The target is a DUF2834 domain-containing protein with this sequence: MTQTISSHARKRRRTLWVMTVVGFFVPTAMFGKFFKDNGFGKDSWKKFGEQAAGNLPAAAILADAGLTANAFITWAAWDAHQNKIRGWWVVYPATFGVGICFGAPLYLLMREYKLGDAAFLPREAG

The starting binder is a nanobody (VHH), numbered sequentially along its chain: EVQLAESGGGLVEPGGSLRLSCAASGRTDNILTLGWGRQAPGKQRELVATIDDDGDAAYVDSVKGRFTISRDNAKNTVYLQMNSLKPEDTAVYYCNAYYFDDGGDPVESWGQGTQVTVSS

Co-folded model of the target and the binder:
Amino acid sequence: MTQTISSHARKRRRTLWVMTVVGFFVPTAMFGKFFKDNGFGKDSWKKFGEQAAGNLPAAAILADAGLTANAFITWAAWDAHQNKIRGWWVVYPATFGVGICFGAPLYLLMREYKLGDAAFLPREAG
Amino acid sequence: EVQLAESGGGLVEPGGSLRLSCAASGRTDNILTLGWGRQAPGKQRELVATIDDDGDAAYVDSVKGRFTISRDNAKNTVYLQMNSLKPEDTAVYYCNAYYFDDGGDPVESWGQGTQVTVSS
């Protein structure tokens, strides 16, 4: 009778959309600012690398993000196979081109569209 | 739009069995998941069992081992076999379809419901 989704599913979808949009634009704007100020040559890429890993606090944040990206993508590959989430491979260019802060919510959004509330029921092998 | 028609509800003694049926009609080619939910008096409606287009089923813990969902893709019909019924299973049972609308957005349709009463 009703052609809407549950209020819980609607809230999850809205939250994931916000996270996906913010996760795309924030790092893109920050990278864009850096390269606008420094150009796009090899010296600028060298400078980017030196700043990102040039001191222990920066290196620690980079390592945290990288290890988290690896853990998430590993889980996403298994989850996508189990739940038949087609096109999940886009998480790789999303993560490595923009950041895990974009790739992760993007995958979760794809998963939410496929499963909705069924994502919260235990699966049995058919 | 997907239209859902339920049947099979009724009154049964504890320990008895019922089989619910739901025929889906209309635009059925974009259905992702068919299922059953229930609403007991004073409670919110909850999904009880789902089955996807590959036949993979999921159940809420309170009915696992007692209820079996199945699907006939040729008839676009979903069944819920309910065994070992308890008074706690008394509720209105609704057929559910999760599918993409014309705009590509996921939506749900619910049927009108069929009463299941388990009384001693």

Every structure and every change in binding described here is computed, and none is measured.

Problem: Round 1 makes the mutation A58G in the binder's CDR2 loop. The starting design has no reliable placement on the target, so A58 has no contacts to go by. With A58G, is predicted binding tightened or loosened?

Solution: Loosened, by the look of the prediction, and the starting design remains the parent sequence. Glycine removes a methyl group and frees the backbone, but the variant cannot be placed reliably either, so no contact explains the decline.

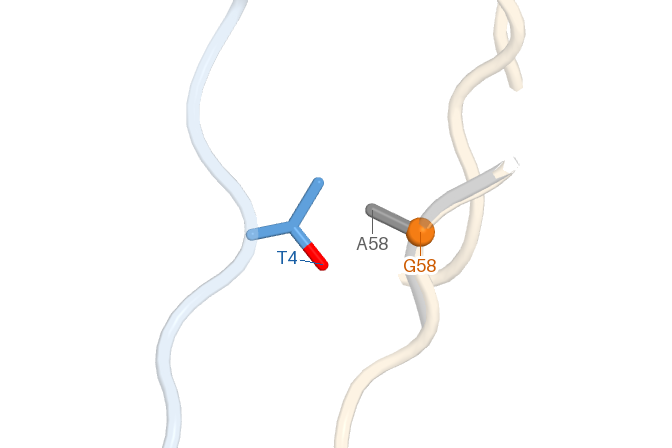
A58G is shown with the old binder laid onto the new pose, the old side chain in gray, the new residue in orange and target T4 in blue. Dashes in these pictures mark polar contacts in a single prediction; the description keeps to bonds found in a majority of the models.

Problem: Round 2 changes two neighboring CDR2 alanines, neither with an established partner on the target. Would you rate A57K+A58G as positive, negative or null for predicted affinity?

Solution: Positive, most likely, and by a large predicted margin, so both mutations enter the parent sequence. The nanobody now has a defined pose. Its K57 forms a backbone-to-backbone hydrogen bond with target E124, while G58 grazes target L121, P122, R123 and E124. Since A58G alone does worse, A57K appears necessary for the gain, though it may depend on the glycine beside it. A backbone bond does not itself explain why lysine helps.

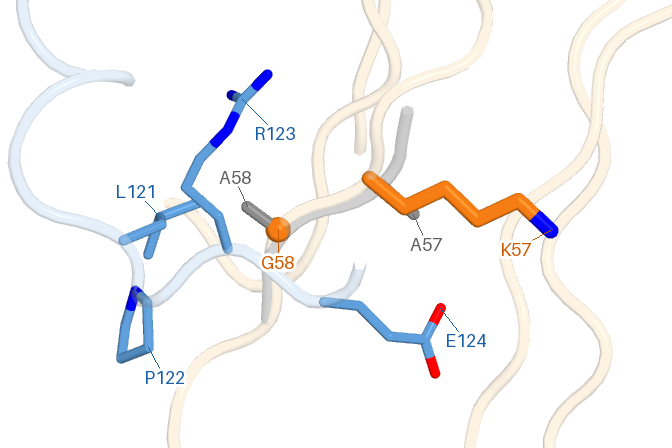
A57K+A58G is shown with target L121, P122, R123 and E124.

Problem: Round 3 replaces two charged CDR2 residues with hydrophobic ones. Binder D54 rests against target K84, and K57 has its backbone bond to target E124. Should D54V+K57F go forward in affinity maturation?

Solution: No; it is predicted to undermine binding severely, and the parent sequence stays. The variant has no trustworthy pose. Removing an acid beside the target's lysine and a base near its glutamate may spoil the charge match, but the two effects cannot be separated.

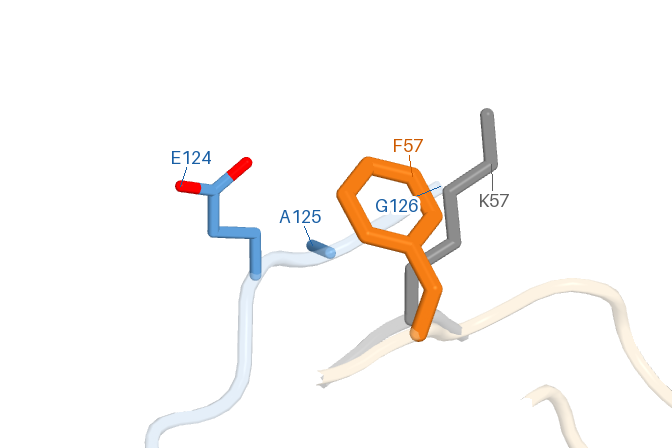
K57F is shown with target E124, A125 and G126.

Problem: Round 4 moves to CDR3. Binder D105 forms a salt bridge with target R13, while E108 bonds backbone to backbone with target T4 and lies near the like charge of target D117. Does D105T+E108L weaken or strengthen predicted binding?

Solution: It greatly weakens predicted binding, and the pair is dropped. No dependable arrangement of the complex remains. Losing the salt bridge may outweigh any relief from charge repulsion, or leucine may suit these polar surroundings poorly.

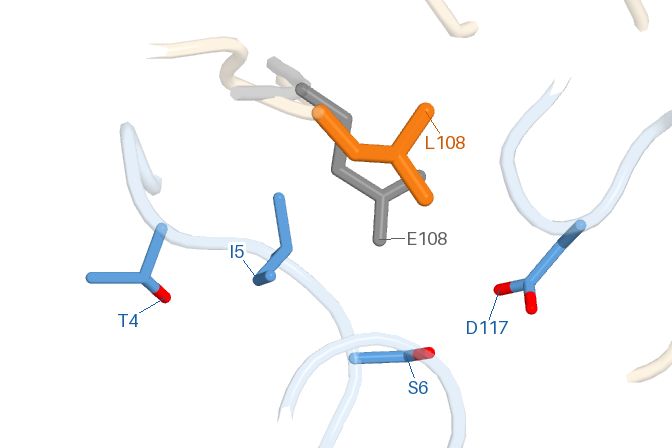
E108L is shown on the earlier design's pose, with target T4, I5, S6 and D117.

Problem: Round 5 puts two aromatic residues into CDR2. Binder D52 has a salt bridge to target R123, and G58 lightly brushes the target from L121 to E124. Does D52W+G58F sacrifice predicted binding strength?

Solution: Yes, strength is sacrificed in the prediction, and the parent sequence is kept. The pose shifts, with W52 lying against target A118, L121 and R123, and F58 against target P122. Binder V2 gains a backbone hydrogen bond to target Q3, and binder L32 meets target L115 and A118. However, binder L47 and T50 lose their packing against target D117 and L121, respectively, and binder Y59 loses its backbone bond to target P122. The new packing apparently does not repay the loss of these contacts and the salt bridge.

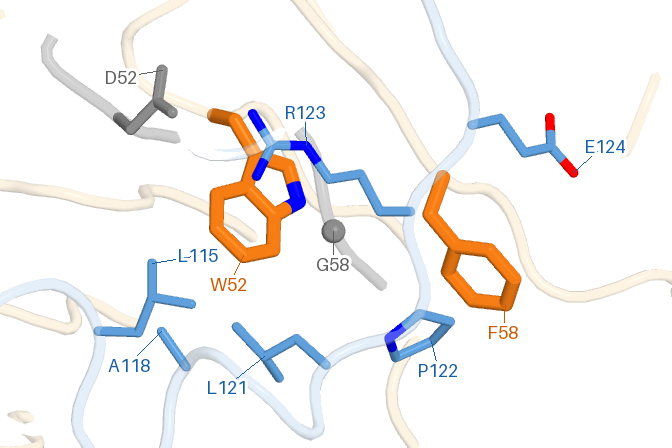
D52W+G58F is shown with target L115, A118, L121, P122, R123 and E124.

Problem: Round 6 enlarges binder G58, which skims target L121 to E124, and neutralizes binder E108, which bonds to the backbone of target T4 near target D117. With G58L+E108N, is predicted binding tightened or loosened?

Solution: Much loosened, going by the prediction, so neither mutation is kept. The binder no longer settles convincingly on the target. Asparagine could in principle retain a backbone bond, which casts suspicion on crowding by leucine, but neither change is tested alone.

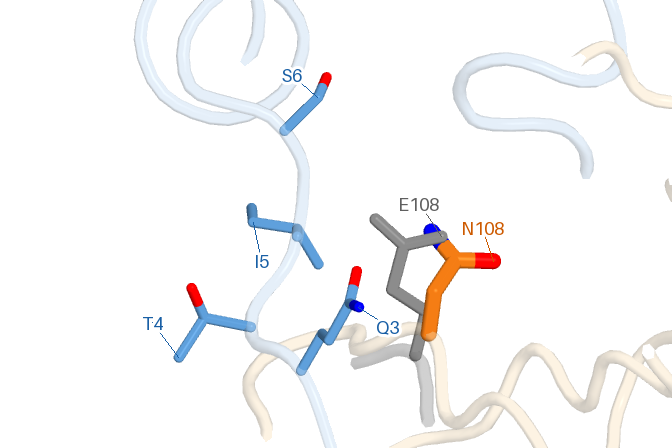
E108N is shown with target Q3, T4, I5 and S6.

Problem: Round 7 alters F100 in CDR3, a residue in only glancing contact with target Y113. Is F100H positive, negative or null for predicted affinity?

Solution: Most likely positive, as computed, and F100H joins the parent sequence. H100 packs against target Y113 and hydrogen-bonds to its backbone. Elsewhere, binder P106 gains contact with target I5, while binder E108 loses its backbone bond to target T4. Histidine keeps a flat ring but adds nitrogens capable of hydrogen bonding, which probably suits this accessible piece of helix backbone.

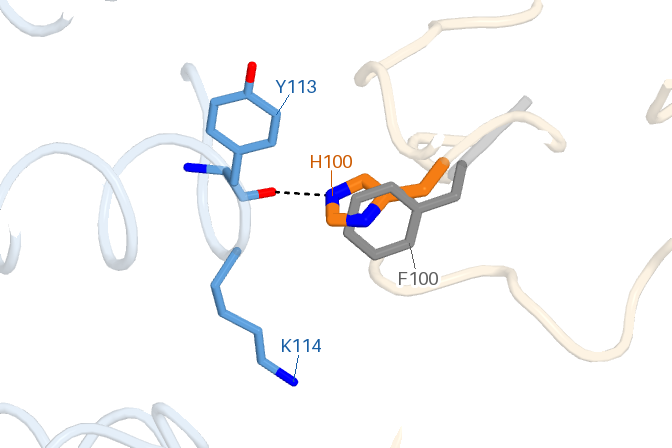
F100H is shown with target Y113 and K114.

Problem: Round 8 lengthens two CDR2 residues. Binder T50 sits against target L121, and G58 just reaches target L121, P122 and R123. Should T50K+G58Y go forward in affinity maturation?

Solution: No; modelled binding falls sharply, and the pair is set aside. The variant lacks a credible pose. A long, charged lysine may be a poor neighbor for the target's leucine, and tyrosine may not fit where glycine does.

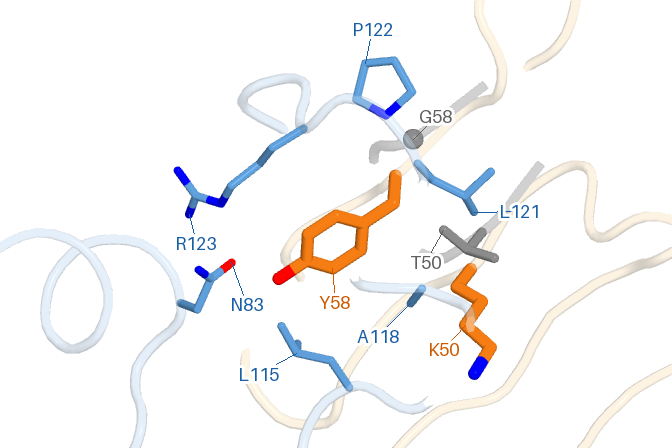
T50K+G58Y is shown with target N83, L115, A118, L121, P122 and R123.

Problem: Round 9 makes Y98L+P106V in CDR3. Binder Y98 hydrogen-bonds to the backbone of target E112 and Y113 and lies against target L115 and G116. Binder P106 nestles against target I5, R13 and Y113. Does the pair weaken or strengthen predicted binding?

Solution: It weakens predicted binding by a wide margin, leaving the parent sequence unchanged. The binder's placement becomes uncertain. Leucine lacks tyrosine's hydroxyl and flat ring, and valine lacks proline's backbone constraint, so either loss could be responsible.

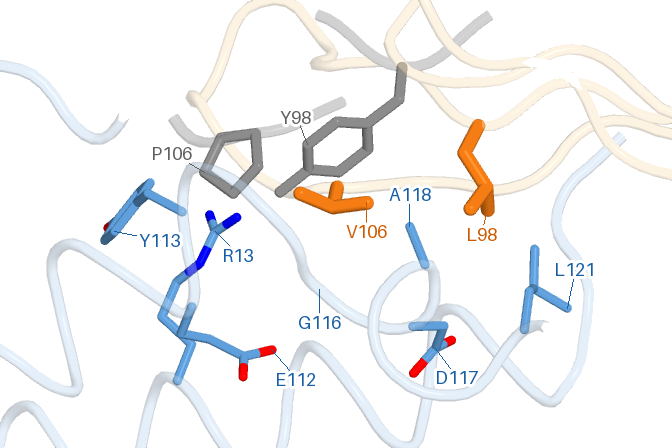
Y98L+P106V is shown with target R13, E112, Y113, G116, D117, A118 and L121.

Problem: Round 10 changes only binder P106, putting an acid where proline touches target I5, R13 and Y113. Does P106E sacrifice predicted binding strength?

Solution: Yes, a great deal of predicted strength is lost, and proline stays. Glutamate might look like a partner for target R13, yet no reliable pose emerges. Proline probably shapes CDR3 while offering a compact nonpolar surface, and a flexible, charged residue does neither.

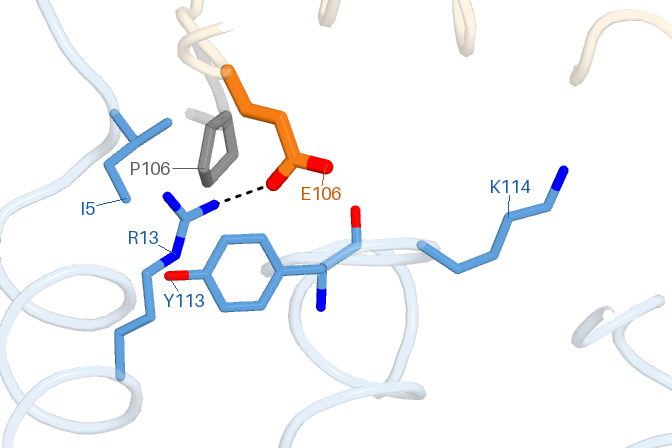
P106E is shown with target I5, R13, Y113 and K114.

Problem: Round 11 puts histidine in place of binder Y98, which contacts target E112, Y113, L115 and G116, and valine in place of P106, beside target I5, R13 and Y113. With Y98H+P106V, is predicted binding tightened or loosened?

Solution: Greatly loosened, according to the prediction, and the pair is discarded. Even with a polar ring at binder position 98, the complex is poorly defined. Histidine may lack tyrosine's reach, but P106V is shared with round 9 and could account for both results.

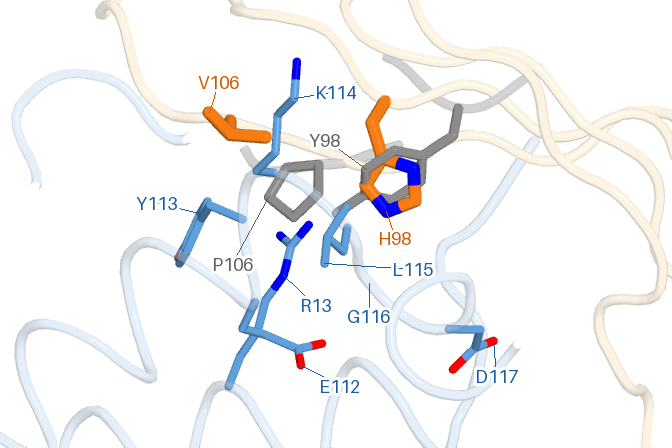
Y98H+P106V is shown with target R13 and E112 through D117.

Problem: Round 12 makes P106M+E108T. Binder P106 leans on target I5, R13 and Y113. In the current parent sequence, E108 bonds backbone to backbone with target Q3, touches target I5 and remains near target D117. Would you rate the pair positive, negative or null for predicted affinity?

Solution: Strongly negative in the prediction, so it goes no further. There is no dependable pose to inspect. Methionine is nonpolar but flexible, so the result fits a need for proline's rigid shape, although E108T may contribute.

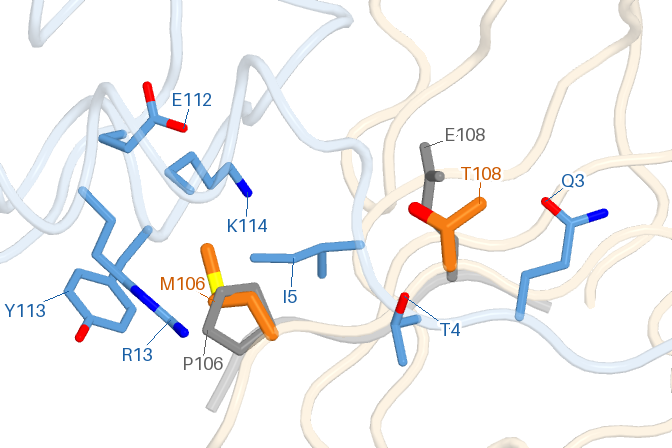
P106M+E108T is shown with target Q3, T4, I5, R13, E112, Y113 and K114.

Problem: Round 13 places a large aromatic side chain at D54 in CDR2, where the aspartate rests against target K84. Should D54W go forward in affinity maturation?

Solution: No; it is expected to undermine binding badly, and D54 is retained. W54 still packs against target K84. Binder L32 gains contact with target Y113, and binder D52 gains packing and a salt bridge with target K114. In CDR3, however, H100 loses its hydrogen bond to target Y113, and P106 loses its packing there. A small acid probably complements the target's lysine better, and tryptophan's bulk seems to disturb the fit beyond its own loop.

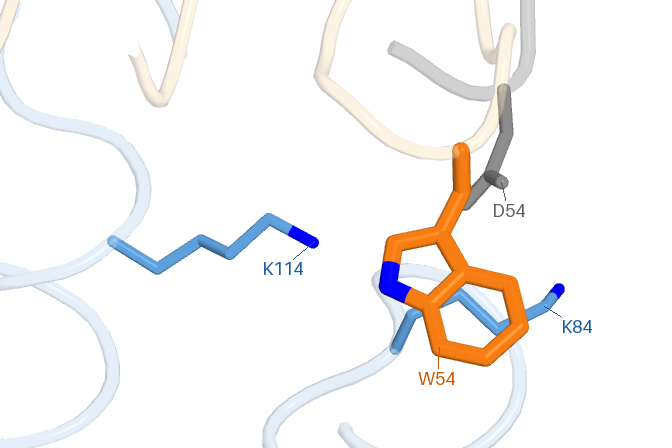
D54W is shown with target K84 and K114.

Problem: Round 14 makes D56P+G58F in CDR2. Binder D56 forms salt bridges with target K84 and R123, while G58 has faint contact with target L121, P122 and R123. Does the pair weaken or strengthen predicted binding?

Solution: Computed binding weakens drastically, and the parent sequence stands. The variant cannot be positioned with confidence. Proline removes the bridging charge and restricts the backbone, while phenylalanine adds bulk close to the target, so both are plausible causes.

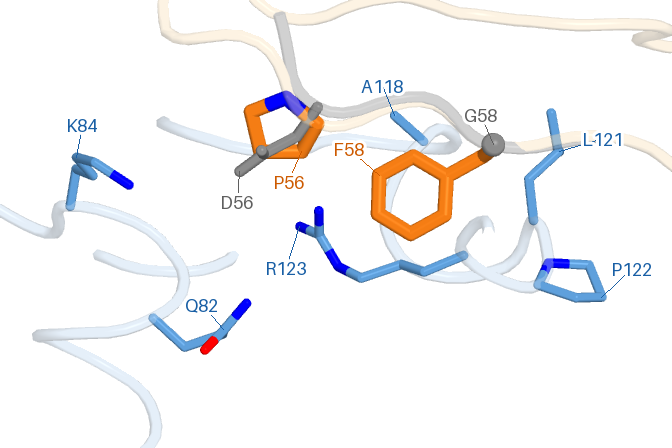
D56P+G58F is shown on the earlier design's pose, with target Q82, K84, A118, L121, P122 and R123.

Problem: Round 15 enlarges T33 in CDR1, which scarcely reaches target A118, and shortens E108 in CDR3, which bonds to the backbone of target Q3, touches target I5 and lies near target D117. Does T33Y+E108D sacrifice predicted binding strength?

Solution: No, predicted strength improves, and both mutations enter the parent sequence. Y33 packs against target A118, and D108 bonds backbone to backbone with target T4, still near the like charge of target D117. Binder D52 gains a salt bridge with target K84, Y98 a hydrogen bond to target R13, and D105 packing against target Y113. Meanwhile, binder H100 loses its bond and packing with target Y113, and P106 leaves target I5. Tyrosine may fill a gap, and the shorter acid may let CDR3 resettle, but neither can be credited alone.

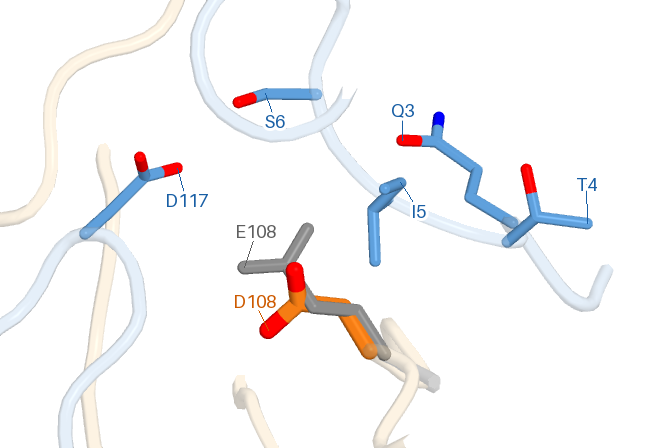
E108D is shown with target Q3, T4, I5, S6 and D117.

The best design overall carries T33Y+A57K+A58G+F100H+E108D and is predicted to bind far better than the start, with moderate confidence in its interface. Its sequence is: EVQLAESGGGLVEPGGSLRLSCAASGRTDNILYLGWGRQAPGKQRELVATIDDDGDKGYVDSVKGRFTISRDNAKNTVYLQMNSLKPEDTAVYYCNAYYHDDGGDPVDSWGQGTQVTVSS

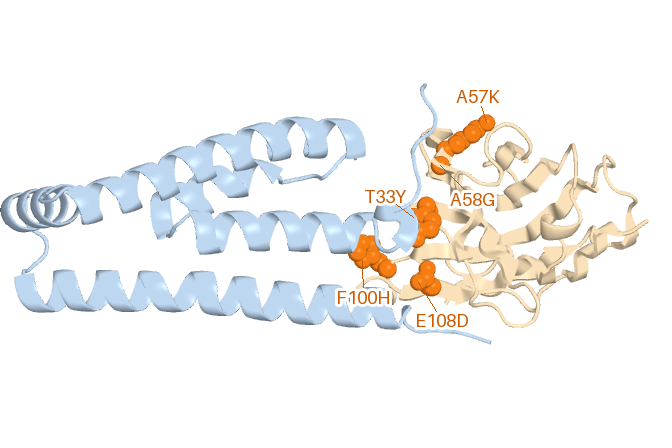
The whole final complex is shown with the target in pale blue, the binder in pale orange and the side chains of T33Y+A57K+A58G+F100H+E108D as orange spheres.

For this target, the predictions favor a CDR2 with small acids at 52, 54 and 56, facing target K84 and R123. They favor lysine at 57 together with glycine at 58, where the backbones of binder K57 and Y59 pair with target E124 and P122. Binder L47 and T50 supply uncharged packing against target L121, and the aromatic Y33 covers target A118.

In CDR3, the favored residues are tyrosine at 98, aspartate at 105 and proline at 106, gathered around target R13 and Y113. Binder V107 touches target I5, and an aspartate at 108 holds target T4 through its backbone. Histidine is preferred to phenylalanine at 100, though its contacts do not persist in the final model.

The clearest things to avoid are tryptophan at 54 and glutamate at 106, each very costly alone in the predictions. Bulky residues at 58, neutral residues at 108, other replacements for P106 and the loss of D52, D56, Y98 or D105 also deserve caution, although that evidence comes only from paired mutations.